Designing a nanobody against a GAF domain-containing protein

A loop lysine beside a strand arginine gives this site a positively charged centre, with aromatic and acidic side chains nearby. The target is a GAF domain-containing protein from Alphaproteobacteria, and the binder is a nanobody. All structures and outcomes here are computed predictions, untested by experiment.

Target sequence: MTPFETCLAALRQPGPPQALFEVVDRALAETVGHKLFTLLYVAPSGKRVKRIYTNMPKEYPVGGYKEITDSPWHQRVIQGRQAWVGHDAKDIAWAFFDHELIVSLGCESAVNVPVIYAGRVLGTLNLLDAAGHYRDSDVTEIEPFAALLIGPFLDAIAADPGHGA

Starting nanobody: QVQLQESGGGLVQPGGSLRLSCAASGFTISDYMMSWVRQAPGEGREWVSSIFPDSDRTWYADSVKGRFTIARDNVKNTLYLLMDSLKSDDTAVYYCAKGDLGDPFAGPEYWGQGTQVTVSS

The predicted pose of the binder on its target:
Amino acid sequence: MTPFETCLAALRQPGPPQALFEVVDRALAETVGHKLFTLLYVAPSGKRVKRIYTNMPKEYPVGGYKEITDSPWHQRVIQGRQAWVGHDAKDIAWAFFDHELIVSLGCESAVNVPVIYAGRVLGTLNLLDAAGHYRDSDVTEIEPFAALLIGPFLDAIAADPGHGA
Amino acid sequence: QVQLQESGGGLVQPGGSLRLSCAASGFTISDYMMSWVRQAPGEGREWVSSIFPDSDRTWYADSVKGRFTIARDNVKNTLYLLMDSLKSDDTAVYYCAKGDLGDPFAGPEYWGQGTQVTVSS
């Protein structure tokens, strides 16, 4: 089975969405590769996010809501529904407040792919790795996996009393 | 419910030292990443240091590495920033922050009100 077909099989299984997130994590590691992989839920207002999955829970735990500033990144990814690719450590420093910690983990490039349903960004799928690892063309390979997450994100939004208006 | 109160700022000469404190209430400080962030007049906010939950692992911005030490006292539920060898470039309001800073253009869950540090000759 391809990594994507493995995710489709996992999607059909009973259980909590965490199991699907873990299969998607591994599938993307095989498809494009990553050191850090996270999933962010985006509140309906588009102004707040919450990390709901991480493969590095000591460094980047799941947690409560954080506010997103109005920025070129927010305009592109959340309002504009377009992926963002950071190619090197300078792009990481531009986008991430704690960029020196991120770089110390060996992460100098990133791709943020919005999870989109009915014109609404429900969240983002985020991969980070060494400098030059991601190209704009990787977005096309990642987007099908983001689509698999629509259901779990809708369920997470509906179930979370603190989902942020 | 969550409150962060910074203290310990003041006026100091170059080369001097200060110890900042951040008294936390409404949550257990060791359960969350805690950070110090500073803002100089007319500038954006700059990350200074973080300490990780339950591991004492710490990280520092290059501009302060070797001079500043982040620490916490879990009994007092208080975060500290020990600042040595202070320079004029360290003049800023220093904020205590709850939550990680690892999402693009996203701030922490909560900020304190800040404490002023002024380094002048």
């Amino acid at each position: 089975m391809t990594p994507f077909e493995t995710c489709l099989a996992a999607l059909r299984q009973p259980g909590p969405p965490q199991a699907l997130f873990e299969v998607v994590d591994r599938a993307l590691a095989e498809t494009v590769g990553h050191k850090l992989f996270t999933l962010l839920y985006v509140a309906p207002s588009g102004k707040r996010v919450k990390r709901i999955y991480t493969n590095m829970p000591k460094e980047y735990p799941v947690g409560g809501y954080k506010e997103i500033t109005d920025s070129p990144w927010h305009q592109r990814v959340i309002q504009g529904r377009q992926a963002w690719v950071g190619h090197d450590a300078k792009d990481i420093a531009w986008a991430f407040f704690d960029h020196e910690l991120i770089v110390s983990l060996g992460c100098e490039s990133a791709v943020n792919v919005p999870v989109i349903y009915a014109g609404r960004v429900l969240g983002t799928l985020n991969l980070l790795d060494a400098a030059g690892h991601y190209r704009d063309s990787d977005v096309t390979e990642i987007e099908p996996f983001a689509a698999l997450l629509i259901g779990p994100f809708l369920d997470a939004i509906a179930a979370d009393p603190g989902h942020g208006a | 419910q969550v409150q962060l109160q910074e203290s310990g700022g003041g006026l100091v000469q170059p080369g001097g030292s200060l110890r900042l404190s951040c008294a936390a209430s409404g949550f257990t400080i060791s359960d969350y990443m805690m950070s110090w962030v500073r803002q100089a007049p007319g500038e954006g906010r700059e990350w200074v240091s973080s300490i990780f939950p339950d591991s004492d692992r710490t990280w520092y911005a290059d501009s302060v590495k070797g001079r500043f030490t982040i620490a916490r006292d879990n009994v007092k539920n208080t975060l500290y920033l020990l600042m040595d060898s202070l320079k004029s470039d360290d003049t800023a309001v220093y904020y205590c922050a709850k939550g990680d800073l690892g999402d693009p253009f996203a701030g922490p869950e909560y900020w304190g009100q800040g404490t002023q540090v002024t380094v002048s000759s």

Numbering runs sequentially along each chain. At the start, the binder's CDR3 loop pairs Asp100 and Asp103 with target Arg51 and Lys66. CDR2 meets target Glu59 and Leu101, while the framework covers target Phe97.

Mutant 1. Relative to the starting design, is G102T a tighter or a looser binder? Result: Looser, by prediction. Gly102 in CDR3 only brushes target Arg51, Tyr60, Lys66, Phe96 and Asp98, and with threonine no reliable binding pose emerges. A branched side chain may crowd this turn or restrict its backbone.

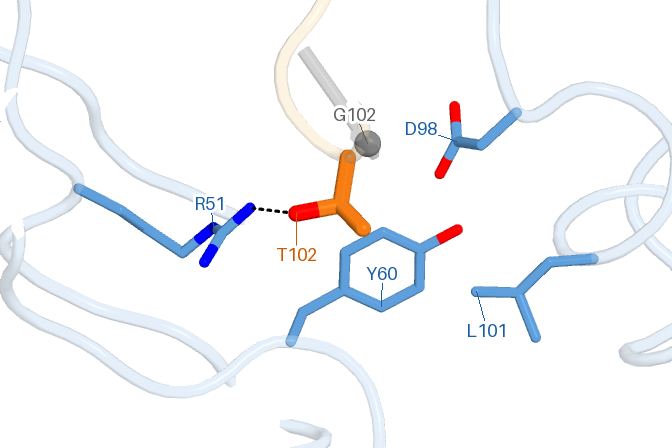
G102T, with the old residue in gray, the new in orange, and target Arg51, Tyr60, Asp98 and Leu101 in blue. Each close-up shows one of several predicted models, with close polar atoms joined by dashes; the description keeps to bonds found in a majority of the models.

Mutant 2. If you try E109W, what outcome do you anticipate? Result: A predicted decline. Glu109 in CDR3 rests on target Gly64 and hydrogen-bonds to its backbone. The mutant cannot be placed with confidence, perhaps because a bulky indole cannot accept that bond as a carboxylate can.

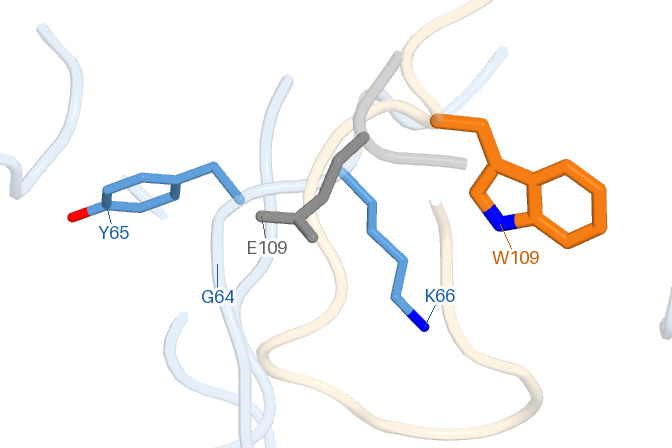
E109W laid onto the earlier pose, beside target Gly64, Tyr65 and Lys66.

Mutant 3. Does M33V make a better or a worse binder? Result: A better one, as modelled, and it becomes the running best. Met33 in CDR1 grazes target Glu59 and Leu101, whereas valine settles against Pro61, suggesting that a compact hydrophobic group suits that ring. Binder Val37 and Trp47 lose contact with target Phe97, and Trp47 picks up target Asp98.

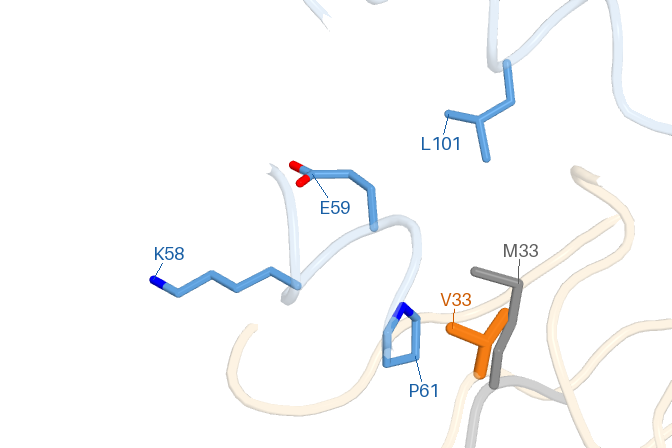
M33V with target Lys58, Glu59, Pro61 and Leu101.

Mutant 4. Does F52M improve complementarity at the interface? Result: Yes, predicted binding improves, and the mutation is kept. Phe52 in CDR2 lies against target Glu59 and Leu101; methionine retains only Glu59. Elsewhere, binder Leu101 gains a backbone hydrogen bond with target Asp98, so the flexible side chain may let the loops seat better.

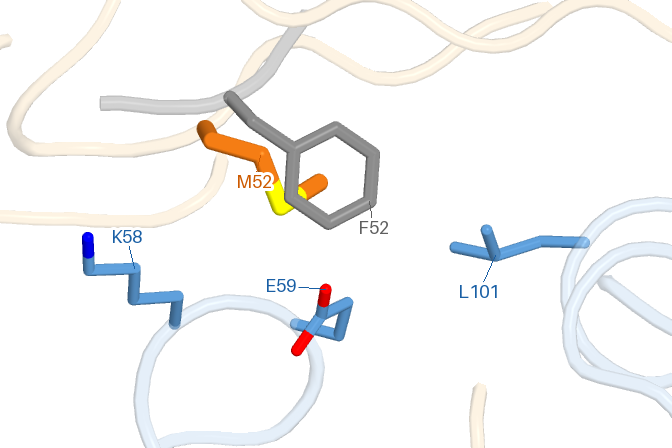
F52M with target Lys58, Glu59 and Leu101.

Mutant 5. Does E109D help or hurt? Result: It hurts predicted binding badly. Binder Glu109 leans on target Gly64, and with aspartate the pose becomes uncertain. The charge is unchanged, which suggests that reach matters.

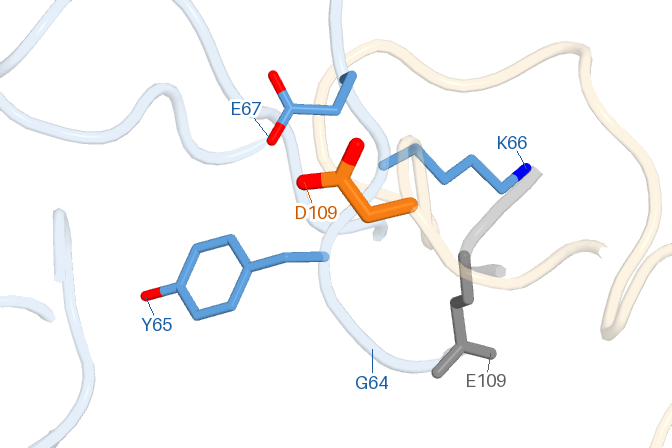
E109D laid onto the earlier pose, beside target Gly64, Tyr65, Lys66 and Glu67.

Mutant 6. Does D100W with A106K show enhanced affinity over the running best? Result: No, computed affinity is greatly diminished. Binder Asp100 forms salt bridges with target Arg51 and Lys66 and touches Tyr60, while binder Ala106 sits against Lys66. The mutant has no dependable pose. Removing an acid and adding a base plausibly disfavors this positive patch, though neither mutation is tested alone.

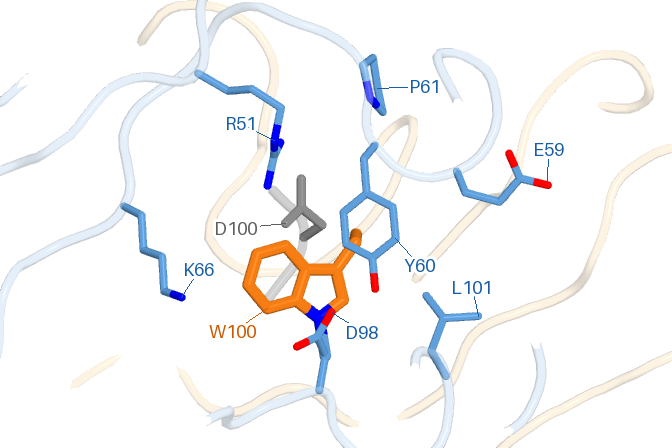
D100W with target Arg51, Tyr60, Lys66 and their neighbours.

Mutant 7. Is the mutant combining D103T and P104N tighter or looser than the running best? Result: Far looser, by prediction. Binder Asp103 pairs with target Arg51 and Lys66 and contacts Leu40; binder Pro104 nestles against target Trp73 and Phe96. No convincing complex emerges. The lost charge, the lost rigid ring, or both could be responsible.

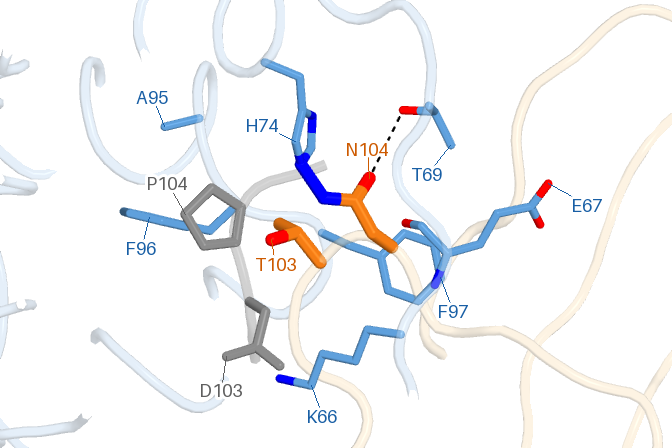
D103T and P104N with target residues including Lys66, Thr69, Ala95 and Phe96.

Mutant 8. What would you expect from A106F? Result: A steep decline in modelled binding. The methyl group of binder Ala106 fits against target Lys66, and phenylalanine leaves the pose unresolved. There is probably too little room for its ring.

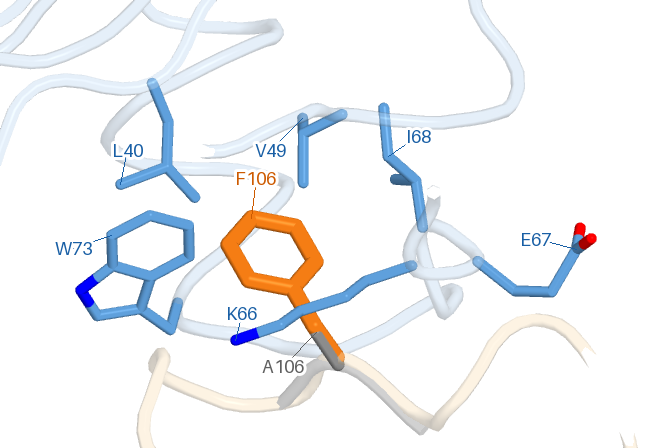
A106F with target Leu40, Val49, Lys66, Glu67, Ile68 and Trp73.

Mutant 9. Can you judge whether A106P makes a better or a worse binder? Result: A much worse one, as predicted. The binder alanine touching target Lys66 is again replaced, and again no trustworthy pose results. Proline is fairly small, so its backbone constraint may be the problem.

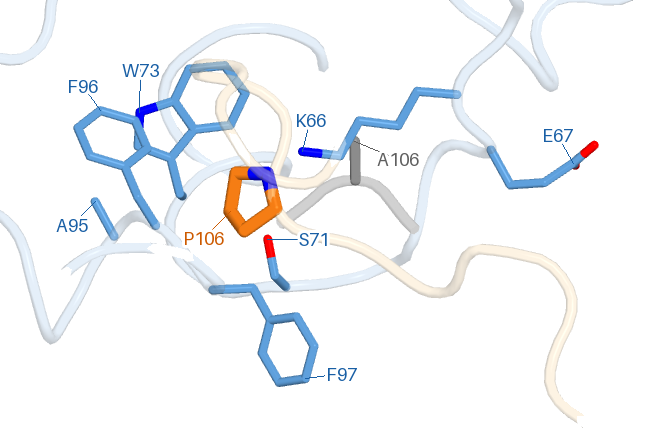
A106P with target Lys66, Glu67, Trp73 and nearby residues.

Mutant 10. Does pairing R57I with A106P improve the fit? Result: No, predicted binding worsens sharply. Isoleucine cannot form the salt bridge between CDR2 Arg57 and target Glu59, and proline replaces the alanine against target Lys66. The binder's placement is uncertain. Since A106P alone is already very damaging, this says little about R57I.

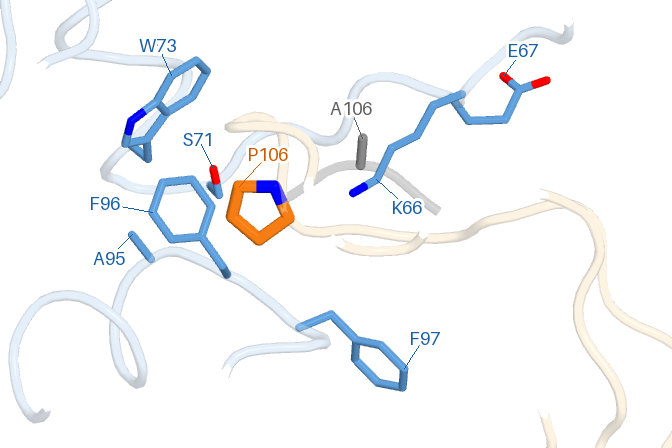
A106P in the double mutant, with target residues including Lys66, Glu67 and Trp73.

Mutant 11. Do P53A and D103E together help or hurt? Result: They help predicted binding, and both are carried forward. Binder position 53 skims target Lys58 before and after. Binder Glu103 keeps the contact with target Leu40 and the salt bridge to Arg51, but not that to Lys66. Binder Val37 regains target Phe97 and binder Trp59 reaches target Leu105, while the backbone bond to target Asp98 disappears. Better framework packing may outweigh the losses, but neither mutation can be credited alone.

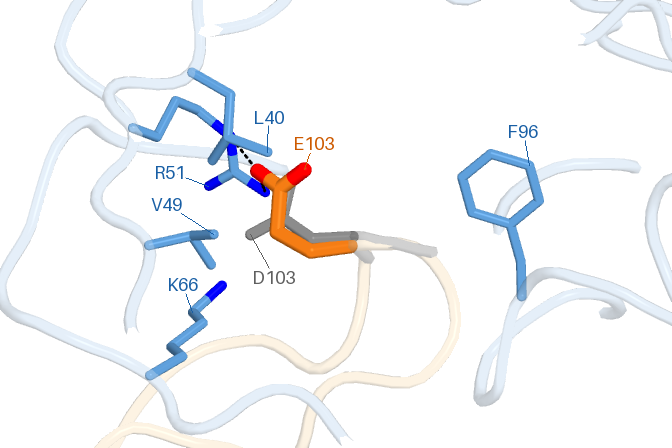
D103E with target Leu40, Val49, Arg51, Lys66 and Phe96.

Mutant 12. Does D54G enhance affinity over the running best? Result: No, expected affinity is much diminished. Neither residue at this CDR2 position makes lasting contact with the target, so local contacts offer no explanation. Farther away, binder Asp100 loses its hydrogen bond to target Lys66, and binder Glu109 shifts from target Gly64 to Tyr65. Glycine may loosen CDR2 and alter how the nanobody sits.

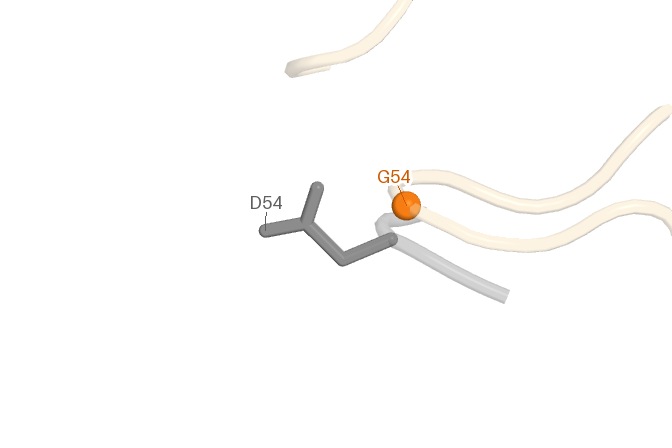
D54G, with no target residue near enough to draw.

Mutant 13. On the present running best, does E109D give a tighter or a looser binder? Result: A far looser one, as computed. Binder Glu109 here both touches target Gly64 and hydrogen-bonds to its backbone. Aspartate again yields no reliable pose, supporting the idea that it is too short.

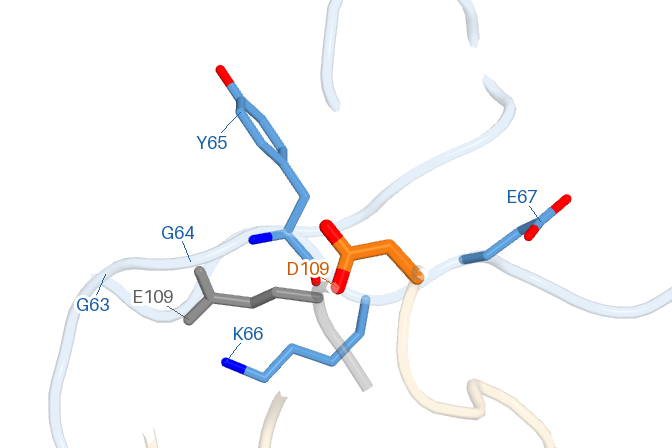
E109D with target Gly63 through Glu67.

Mutant 14. If you try Y32D with F105G, what do you anticipate? Result: A predicted improvement, and both mutations stay. In CDR1, Tyr32 has no steady partner, while aspartate lightly touches target Pro61. In CDR3, glycine gives up the packing on target Ser71, Trp73, Trp94 and Ala95 and the backbone bond to Ala95, but keeps the hydrogen bonds to Thr69. Binder Ala53 gains a backbone bond with target Lys58, and binder Glu109 loses its bond to target Gly64. These contacts do not readily explain the gain, and either mutation could be behind it.

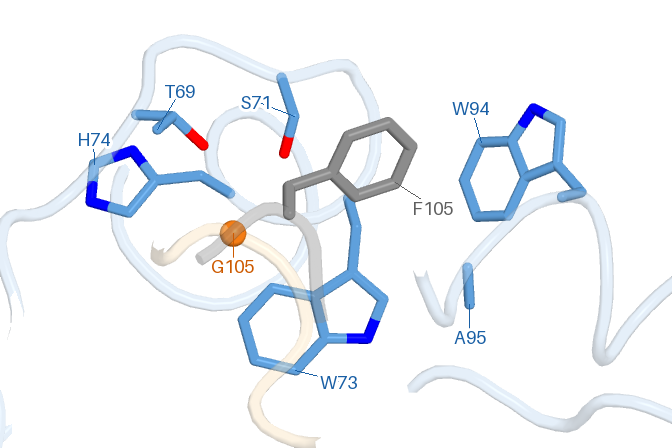
F105G with target Thr69, Ser71, Trp73, His74, Trp94 and Ala95.

Mutant 15. Do S50M and A53D make a better or a worse binder? Result: A far worse one, by prediction. Binder Ser50 only just reaches target Leu101, and binder Ala53 bonds to target Lys58 through the backbone. The mutant finds no well-defined pose. Added bulk at either position, or the new charge, may disturb CDR2.

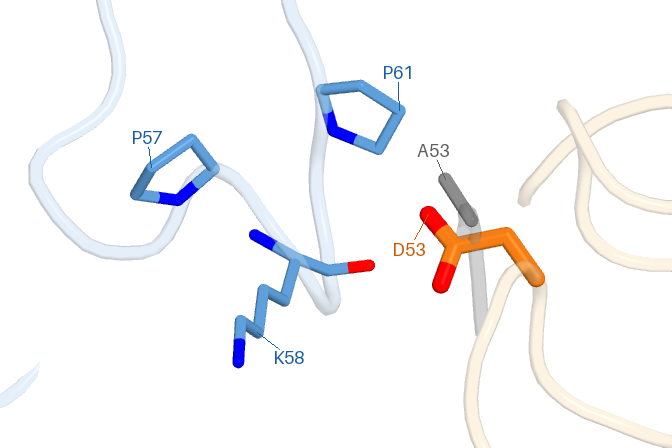
A53D with target Pro57, Lys58 and Pro61.

Mutant 16. Do G102L and G107A improve complementarity? Result: No, modelled binding worsens greatly. Binder Leu102 now presses against target Leu36, Tyr60, Phe96 and Ile102, and binder Ala107 keeps glycine's backbone bond with target Glu67. Binder Glu103 and Glu109 gain salt bridges to target Lys66 and Arg48, respectively. However, hydrogen bonds to target Lys58 and Lys66 vanish, and Glu109 trades target Gly64 for Tyr65. The new contacts may come at the cost of a strained loop.

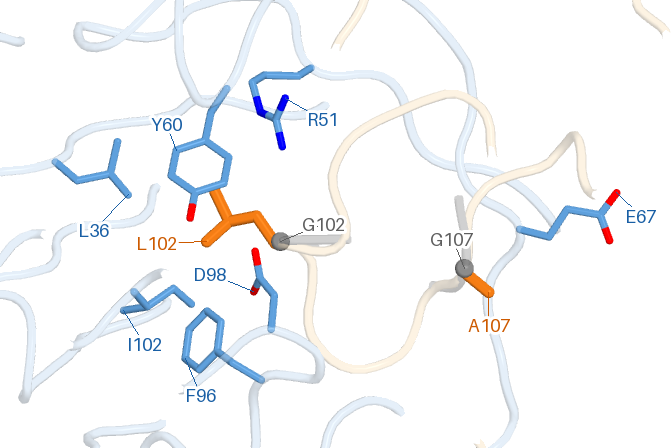
G102L and G107A with target residues including Leu36, Tyr60, Glu67, Phe96 and Ile102.

The overall best is mutant 14, carrying Y32D, M33V, F52M, P53A, D103E and F105G. It is predicted to bind far better than the start, with a confidently modelled interface.

Final nanobody: QVQLQESGGGLVQPGGSLRLSCAASGFTISDDVMSWVRQAPGEGREWVSSIMADSDRTWYADSVKGRFTIARDNVKNTLYLLMDSLKSDDTAVYYCAKGDLGEPGAGPEYWGQGTQVTVSS

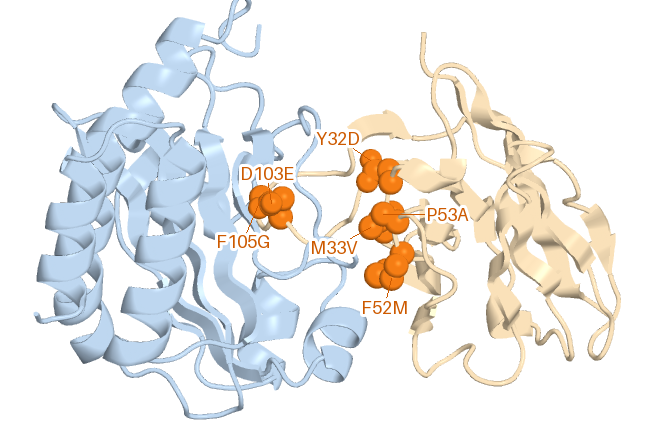
The final complex, with the target in pale blue, the binder in pale orange and side chains that differ from the start as orange spheres.

What does this target want? The predictions favor acids at binder positions 100 and 103 facing target Arg51 and Lys66, proline at 104 against target Trp73 and Phe96, and glutamate at 109 reaching target Gly64. The binder backbone at 105 and 107 bonds to target Thr69 and Glu67, with no aromatic ring required at 105.

Outside CDR3, the favored design sets compact Val33 and flexible Met52 against the target loop from Lys58 to Pro61, where binder Arg57 pairs with Glu59. Framework Val37, Arg45, Trp47 and Trp59 cover target Phe97 and the adjoining helix. The predictions argue against larger residues at binder positions 102 and 106, proline at 106, aspartate or tryptophan at 109, and glycine at 54.